A lone phenylalanine, set in a strand among leucines and valines, is the only aromatic residue at this site on an iron-sulfur cluster biosynthesis protein. The rest of the site includes several aspartates, an arginine and the C-terminal tail.

Target sequence: MLTLTDNATAIVSTLVSRQTEAPDAGLRIHSTATPDADGGARLAVLVTADPEPQDQVVEVSGTRLFLDEEAATALDDKVLDAGVDEEGAVSFAVMPQAQVA

The binder is a nanobody, which starts as: QVQLVESGGGLVQAGGSLRLSCAASESLKRFFYMGWFRQAPGPEREFVATILIGFDNTYYRNSVKGRFTISRDNAKNTVYLQMNNMKPEDTAVYYCAAERKRPGYEIETKYYWGQGTQVTVSS

Co-folded model of the target and the binder:
Amino acid sequence: MLTLTDNATAIVSTLVSRQTEAPDAGLRIHSTATPDADGGARLAVLVTADPEPQDQVVEVSGTRLFLDEEAATALDDKVLDAGVDEEGAVSFAVMPQAQVA
Amino acid sequence: QVQLVESGGGLVQAGGSLRLSCAASESLKRFFYMGWFRQAPGPEREFVATILIGFDNTYYRNSVKGRFTISRDNAKNTVYLQMNNMKPEDTAVYYCAAERKRPGYEIETKYYWGQGTQVTVSS
């Protein structure tokens, strides 16, 4: 199961609340049509009002995430983190943990 | 391709200190996380310490808190692990790991790993 750091929870909650007041809104994490140059899955995020029918829904401290099938597989037993860089841009990453999945 | 080169491993007596270095082939600003994992004889690498490059946030495995300190030198594209008061259970191959930044709408799922450096703590 995907978990979030305190940083990630706060940033996702803020992003969702700033973009919509929809009561079921969350951050959707999904595979893109273009594979990574290294052959791995390329995952992207967006705020959406509701999940797609096949999405896995994860709720952490009132924050909702919607994962498509490929994202759910790739992020299983991982920790999502987020931060704001020196230029003010939000970035997401998965914590490197050899014991996960 | 990102390359990470560890150095500073070796043999140390219990209670001693070592400093590990991880030199990256790219500017540290290109990375979201850099950190250290270790693998003792057994099946899995375990998390040791990580630093969030854009901030001063650091994270440590509980068993090394207060003994190990992670730091960075952006000018040298290098991350350090200062290991003090070392114990025999710290014996492992230590790996540097890094996760590159992606634009804010993408999630990086790929990690880059170094070749590892052996650390042995004798009593």

Every structure here is computed, and the effect of each substitution is inferred from how a prediction rates the interface, with nothing measured. Residues are numbered sequentially along each chain, without an antibody numbering scheme. Substitutions are always in the binder, and each candidate is compared with the parent sequence, the best design up to that point.

## Candidate 1

Glu99Ile and Ile107Phe, both in CDR3, greatly increase predicted affinity. The starting nanobody has no reliable placement on the target. Now Phe107 sits in a hydrophobic pocket formed by target Ile29, Leu43, Val45, Leu75, Leu80 and that lone aromatic, Phe92, while its backbone hydrogen-bonds to the backbone of Leu43. Ile99 only grazes target Ala93 and Val94. Burying the ring is a plausible source of the gain, although the two substitutions are not separated here. Both are carried forward.

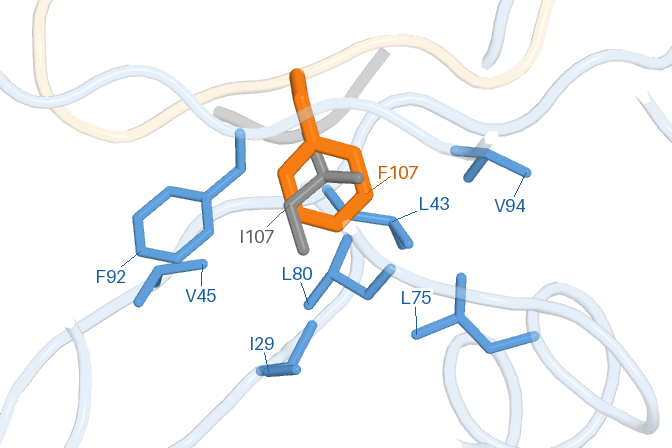
Ile107Phe, with the old side chain in gray, the new one in orange, and target residues including Leu43, Leu80 and Phe92 in blue. Each close-up shows one of several predicted models, with close polar atoms joined by dashes; the text goes by what most predictions agree on, which may be fewer bonds.

## Candidate 2

With Arg102Glu in CDR3, computed binding goes down. The parent's arginine lies near the like charge of target Arg42, and glutamate turns that pairing into a salt bridge. Binder Glu106 also bridges to Arg42, and binder Thr109 meets target Leu43, while binder Tyr33 loses target Pro96. These mostly attractive changes do not explain the decline, and Arg102 stays.

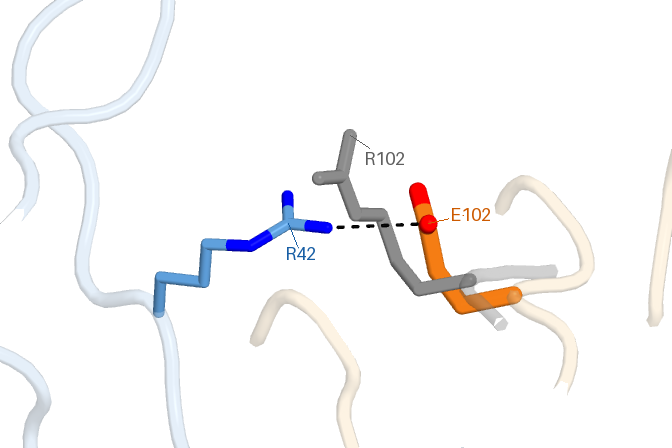
Arg102Glu beside target Arg42.

## Candidate 3

Phe55Met and Tyr59Leu in CDR2, with Arg102Gln and Tyr105Val in CDR3, rank far lower. In the parent sequence, Phe55 rests on target Gly83 and Val84, Tyr59 reaches target Ala101, and Tyr105 covers target Val45 and Val90 while pairing with the Val45 backbone. The variant cannot be placed reliably. Removing three aromatic rings may cost too much surface, but no single substitution can be blamed.

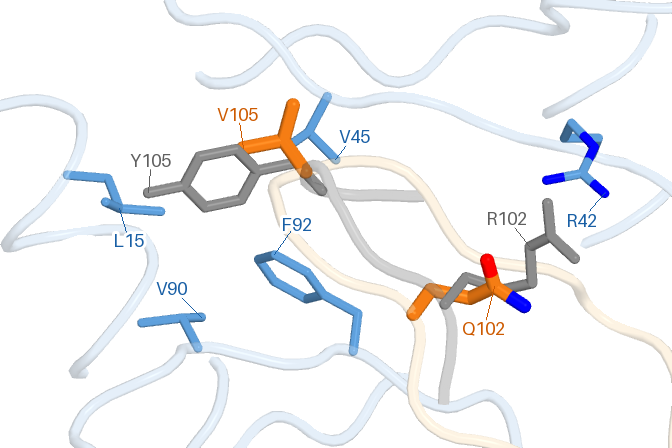
Tyr105Val and Arg102Gln, with target Arg42, Val45 and Val90.

## Candidate 4

Thr109Asp and Lys110Glu in CDR3 make a much poorer predicted binder, with no dependable binding mode. The original threonine hydrogen-bonds to the backbone of target Ala41 and touches Val94, and the lysine forms a salt bridge with target Asp38. The likely trouble is one carboxylate beside nonpolar surface and another facing an acid.

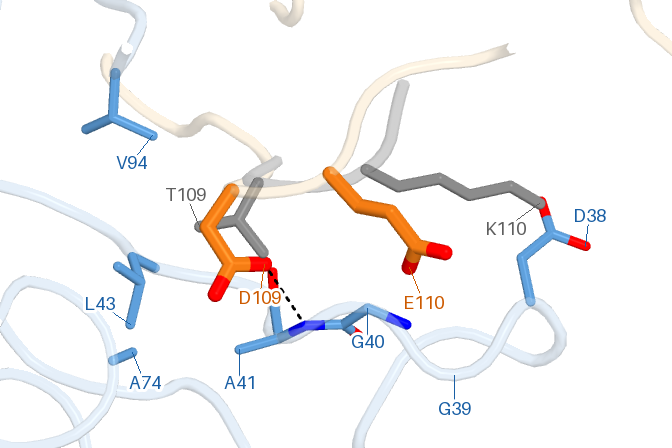
Thr109Asp and Lys110Glu near target Asp38, Ala41 and Val94.

## Candidate 5

Phe32His and Tyr33Ala in CDR1, with Arg102Tyr and Lys110Glu, score below the parent sequence. His32 gains a hydrogen bond to target Asp81 but gives up Ser91 and Phe92. Ala33 loses the tyrosine's hold on target Asp81, Ala93, Met95 and Pro96. Tyr102 leans against target Arg42, and Glu110 forfeits the salt bridge to target Asp38. The complex still forms in the model, so Lys110Glu need not abolish it.

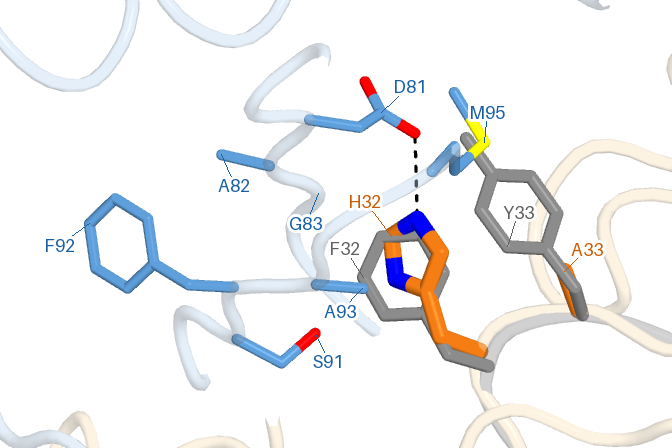
Phe32His and Tyr33Ala, with target Asp81, Ala93 and Met95.

## Candidate 6

Predicted affinity decreases sharply with Tyr105Val and Thr109Trp, and the nanobody's position becomes uncertain. Valine offers less surface than the tyrosine that lay over target Val45 and Val90, and tryptophan may be too bulky for the threonine's place by target Ala41 and Val94. Either or both could be responsible.

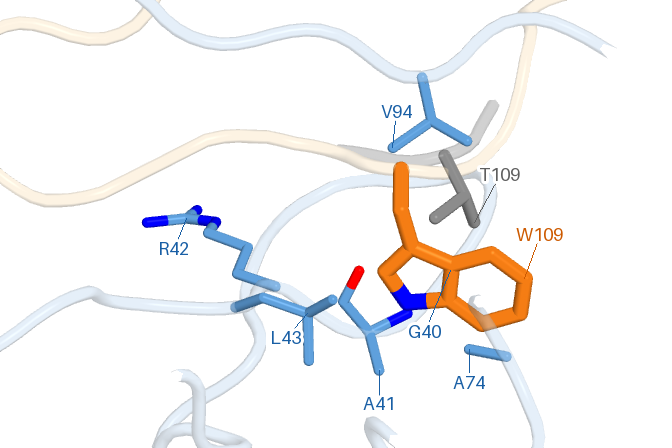
Thr109Trp among target Ala41, Leu43, Ala74 and Val94.

## Candidate 7

Thr109Asn alone ranks far lower. Asparagine keeps a hydrogen bond to the backbone of target Ala41, but loses the main-chain pairing with that residue and the contact with target Val94. Binder Tyr33 also leaves target Pro96, and binder Tyr111 loses its bond to the Val94 backbone. A polar group seems insufficient here: threonine also supplies a methyl group, which may help seat the loop.

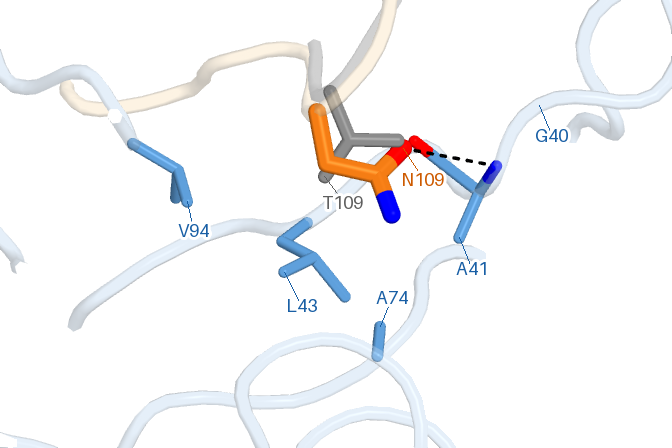
Thr109Asn beside target Ala41, Leu43 and Val94.

## Candidate 8

Tyr105Ile and Phe107Lys send computed binding steeply down, leaving no trustworthy complex. In the parent's arrangement, lysine would bring a charge into the pocket around target Ile29, Leu43 and Leu80, and stripping water from a charge is costly. Losing the tyrosine ring over target Val45 and Val90 may add to the penalty.

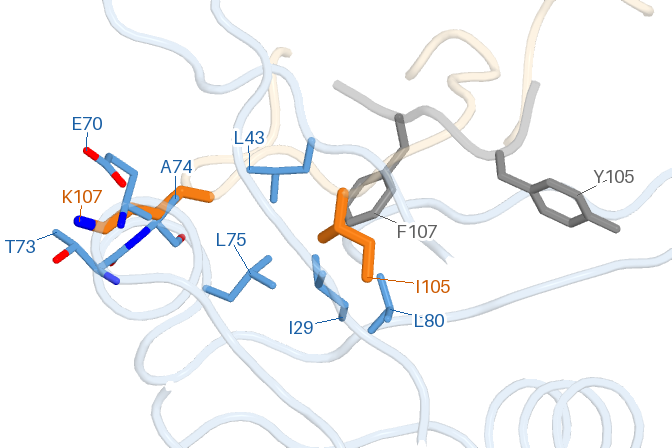
Phe107Lys and Tyr105Ile laid onto the parent's pose, with target Ile29, Leu43, Leu75 and Leu80.

## Candidate 9

Lys101Arg, Arg102Tyr, Thr109Leu and Lys110Ser, all in CDR3, leave predicted affinity about unchanged. Arg101 hydrogen-bonds to target Ser91, which lysine hardly reached, and Tyr102 bonds to target Arg42. Ser110 trades the salt bridge with target Asp38 for a hydrogen bond to target Asp36. Leu109 drops the bonds to target Ala41 but nestles against Leu43, Ala74 and Val94. Compared with asparagine, this suggests that nonpolar contact matters at 109, though the other substitutions may be compensating. None is kept.

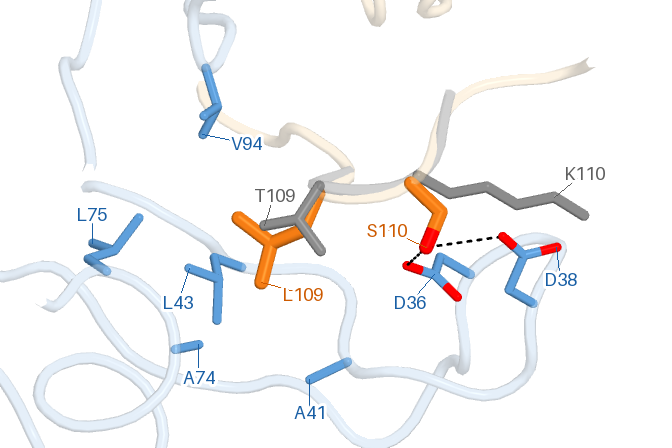
Thr109Leu and Lys110Ser, with target Asp36, Asp38, Leu43 and Val94.

## Candidate 10

Phe32Tyr with Ile99Val ranks about level with the parent sequence. Tyr32 adds hydrogen bonds to target Asp81 and the backbone of Ala82 and Gly83, but loses touch with target Phe92. Val99, like isoleucine, only skims target Ala93 and Val94. The new bonds may merely replace bonds to water, and the parent sequence stands.

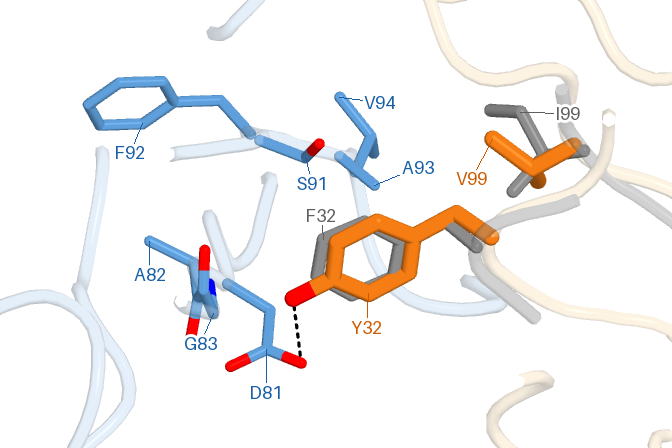
Phe32Tyr and Ile99Val near target Asp81, Gly83, Ala93 and Val94.

## Candidate 11

Phe107Trp is a far poorer predicted binder, with no settled position on the target. Phenylalanine fits among the side chains around target Leu43, Leu80 and Phe92. Tryptophan is also aromatic, but its larger indole probably does not match the pocket's shape.

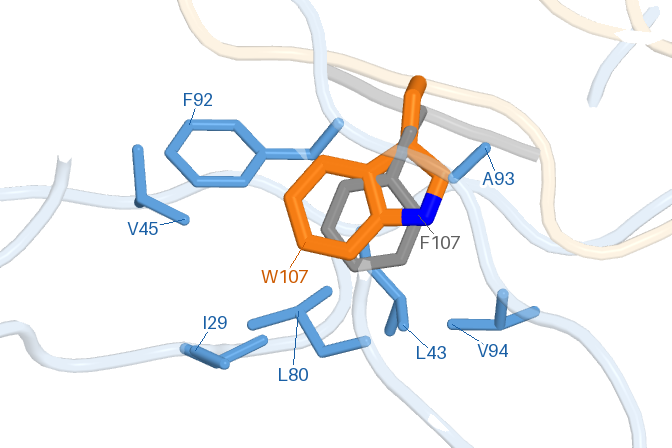
Phe107Trp with target Ile29, Leu43, Leu80 and Phe92.

## Candidate 12

Computed binding goes down markedly with Glu106Tyr in CDR3. The glutamate simply lies against target Ala44, yet the tyrosine variant has no credible placement. So modest a contact does not explain so large a loss, although the residue does sit between binder positions 105 and 107, whose backbones pair with a target strand.

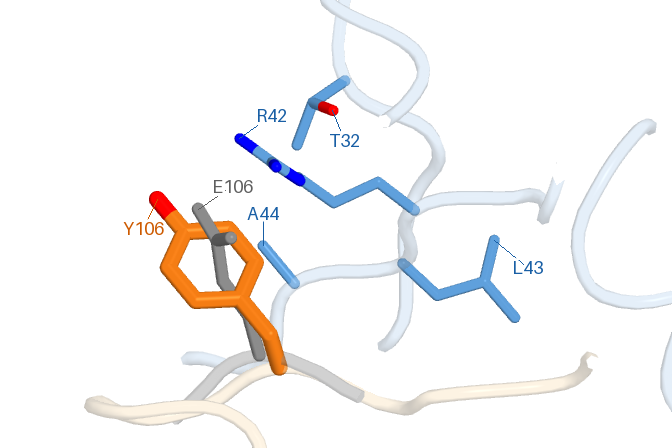
Glu106Tyr beside target Thr32, Arg42 and Ala44.

## Candidate 13

Tyr59Phe, Ile99Leu, Phe107Ile and Tyr111Arg together score far below the parent sequence, and no reliable complex emerges. Position 107 reverts to its starting residue, taking the ring out of the pocket. Arginine replaces a CDR3 tyrosine that bonded to the backbone of target Val94 and lay on Pro96. The reversion is a natural suspect, but it is not isolated.

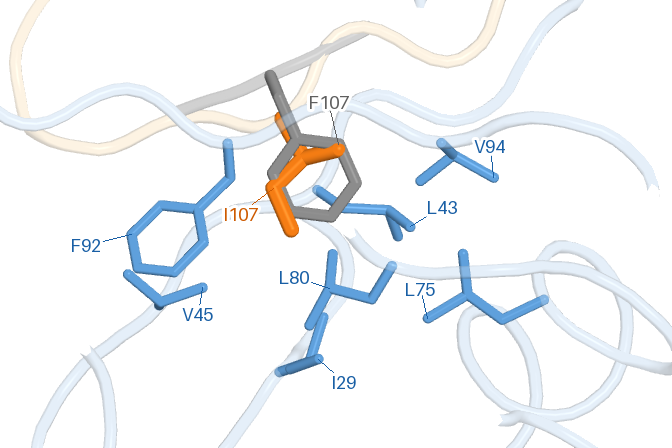
Phe107Ile among target Ile29, Leu43, Val45 and Phe92.

## Candidate 14

Phe55Gly and Lys101Pro strongly decrease predicted affinity, and the binding mode is left unresolved. Glycine removes the CDR2 ring that covered target Gly83 and Val84. The lysine only brushed target Ser91, but proline restricts the backbone and could reshape CDR3. Lost packing and altered loop shape cannot be told apart here.

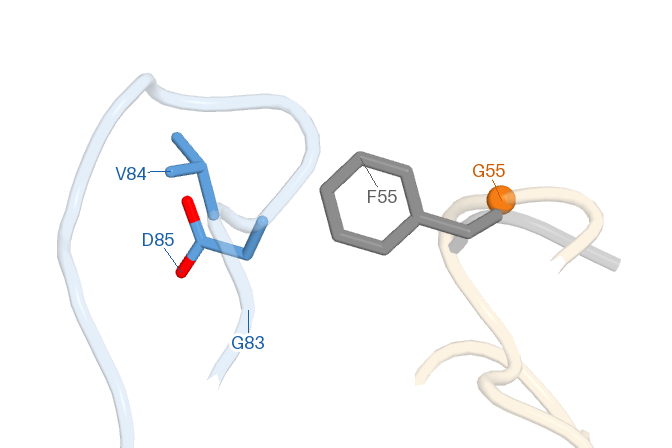
Phe55Gly next to target Gly83, Val84 and Asp85.

## Candidate 15

Phe32Tyr, Tyr33Ala, Lys101Phe and Tyr111Phe make a better predicted binder. Ala33 gives up its target contacts, including a hydrogen bond to Asp81, but Tyr32 now bonds to that aspartate. Phe101 presses against target Ser91 more fully than lysine did. Phe111, lacking the hydroxyl, exchanges a hydrogen bond for broader contact with target Lys78, Val94, Met95 and Pro96. Binder Ile99 also reaches Met95.

Both CDR1 substitutions have appeared in candidates that brought no gain, so the benefit may lie in their pairing or in the new phenylalanines. All four enter the parent sequence.

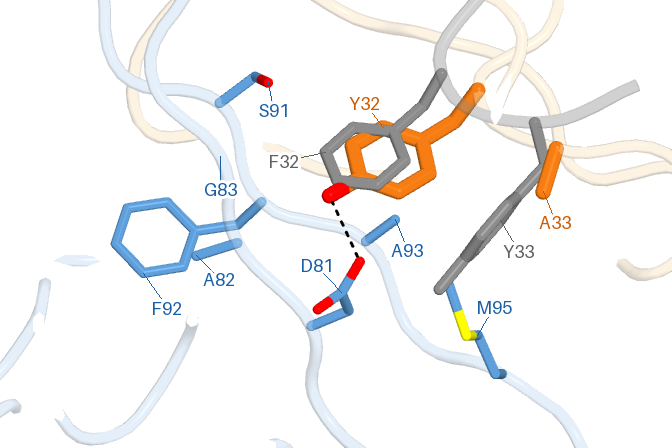
Phe32Tyr and Tyr33Ala, with target Asp81, Ser91, Ala93 and Met95.

## Candidate 16

Phe107Leu ranks far below the new parent sequence. Leucine keeps the backbone bond to target Leu43 and still meets Leu80 and Phe92, but no longer reaches target Ile29, Val45 or Leu75. Its neighbors loosen too: binder Arg102 and Glu106 lose their packing against target Arg42 and Ala44 respectively, and binder Thr109 loses its main-chain bond to target Ala41. Hydrophobicity alone appears insufficient when the pocket is only partly filled.

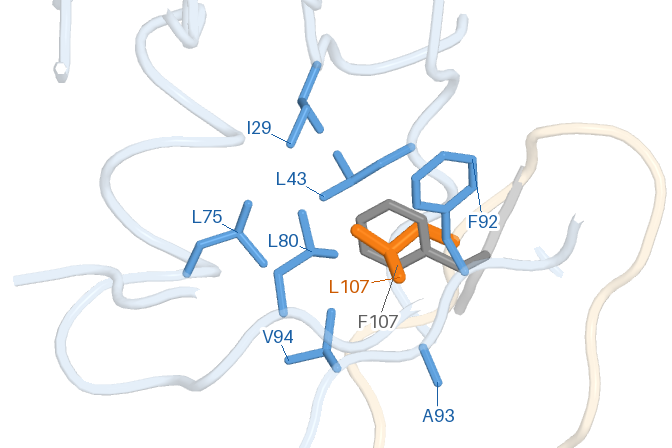
Phe107Leu with target Ile29, Leu43, Leu75 and Phe92.

## Candidate 17

With Tyr32Thr and Glu106Asp, computed binding falls a long way, and the nanobody finds no convincing position. Both side chains become shorter. Threonine may not span target Asp81 and Ala93 as tyrosine does, and aspartate, despite keeping the charge, may fall short of target Arg42 and Ala44.

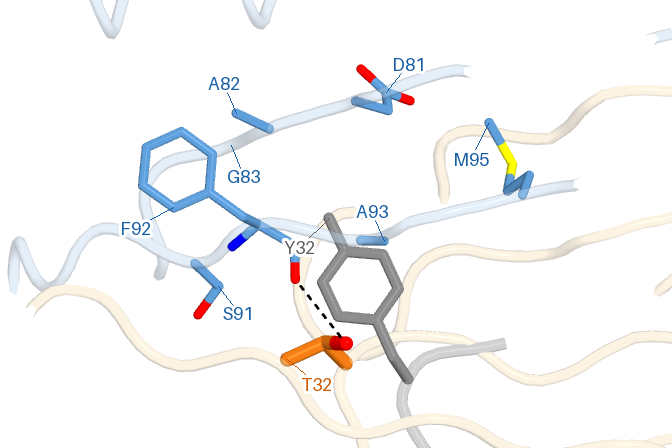
Tyr32Thr near target Asp81, Ser91 and Ala93.

## Candidate 18

Ile99Leu, Glu108Thr, Thr109Asn and Phe111Tyr, all in CDR3, greatly decrease predicted affinity, with no dependable structure to inspect. In the parent sequence, Ile99 and Phe111 share target Met95, and Thr109 holds target Ala41, Leu43 and Ala74. Removing binder Glu108 should ease repulsion from target Asp36, but any benefit is outweighed. Thr109Asn, already damaging alone, is a likely contributor.

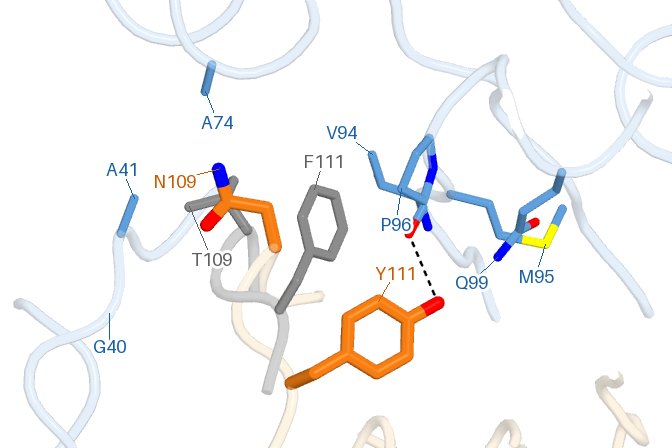
Thr109Asn and Phe111Tyr, with target Ala41, Val94, Met95 and Pro96.

## Candidate 19

Asn57Arg in CDR2 scores above the parent sequence and is kept. Neither asparagine nor arginine makes a lasting contact with the target. The only addition is elsewhere, a backbone hydrogen bond from binder framework residue Gln1 to target Asp38, so the contacts leave the gain unexplained.

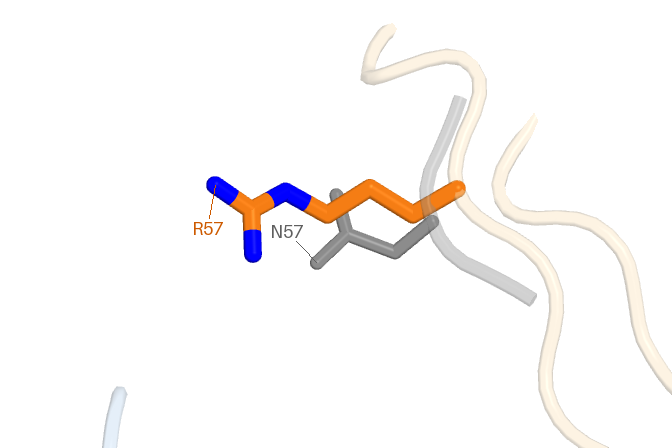
Asn57Arg, with no target residue near enough to draw.

## What the predictions favor

The best design is candidate 19: QVQLVESGGGLVQAGGSLRLSCAASESLKRFYAMGWFRQAPGPEREFVATILIGFDRTYYRNSVKGRFTISRDNAKNTVYLQMNNMKPEDTAVYYCAAIRFRPGYEFETKFYWGQGTQVTVSS

It ranks far higher than the start and carries Phe32Tyr, Tyr33Ala, Asn57Arg, Glu99Ile, Lys101Phe, Ile107Phe and Tyr111Phe. Its interface is predicted with confidence.

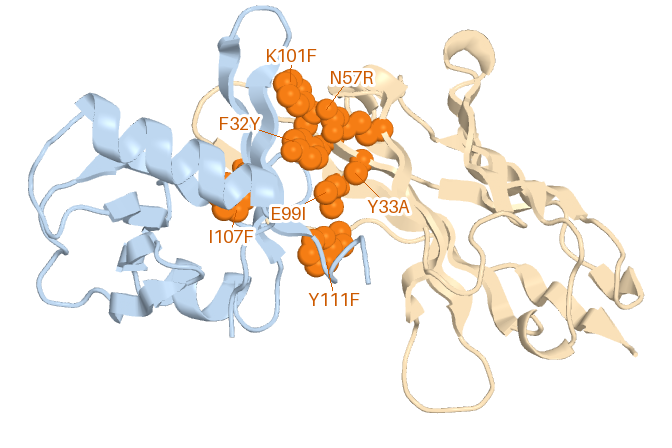
The whole final complex, with the target in pale blue, the binder in pale orange, and side chains that differ from the start as orange spheres.

Above all, the predictions favor a CDR3 that runs along target residues 41 to 45, pairing backbones through binder positions 105, 107 and 109, and places phenylalanine at 107 in the hydrophobic pocket. Leucine appears too small there and tryptophan too large. Beside this anchor they favor glutamate at 106, which ends up salt-bridged to target Arg42, and threonine at 109, which combines hydrogen bonding with nonpolar contact. Leucine at 109 is tolerated in one combination.

Aromatic residues cover the surrounding surface: binder Tyr32 at target Asp81, Phe55 at target Gly83 and Val84, Phe101 at target Ser91, Tyr105 at target Val90, and Phe111 at target Val94 to Pro96. Support for these comes only from combined substitutions. Arg57 is favored on its own, for no evident structural reason.

The predictions argue against resizing the ring at 107, and against tyrosine at 106 or asparagine at 109. They also caution against matching charges by eye, since glutamate at 102 forms a salt bridge with target Arg42 and still lowers predicted affinity.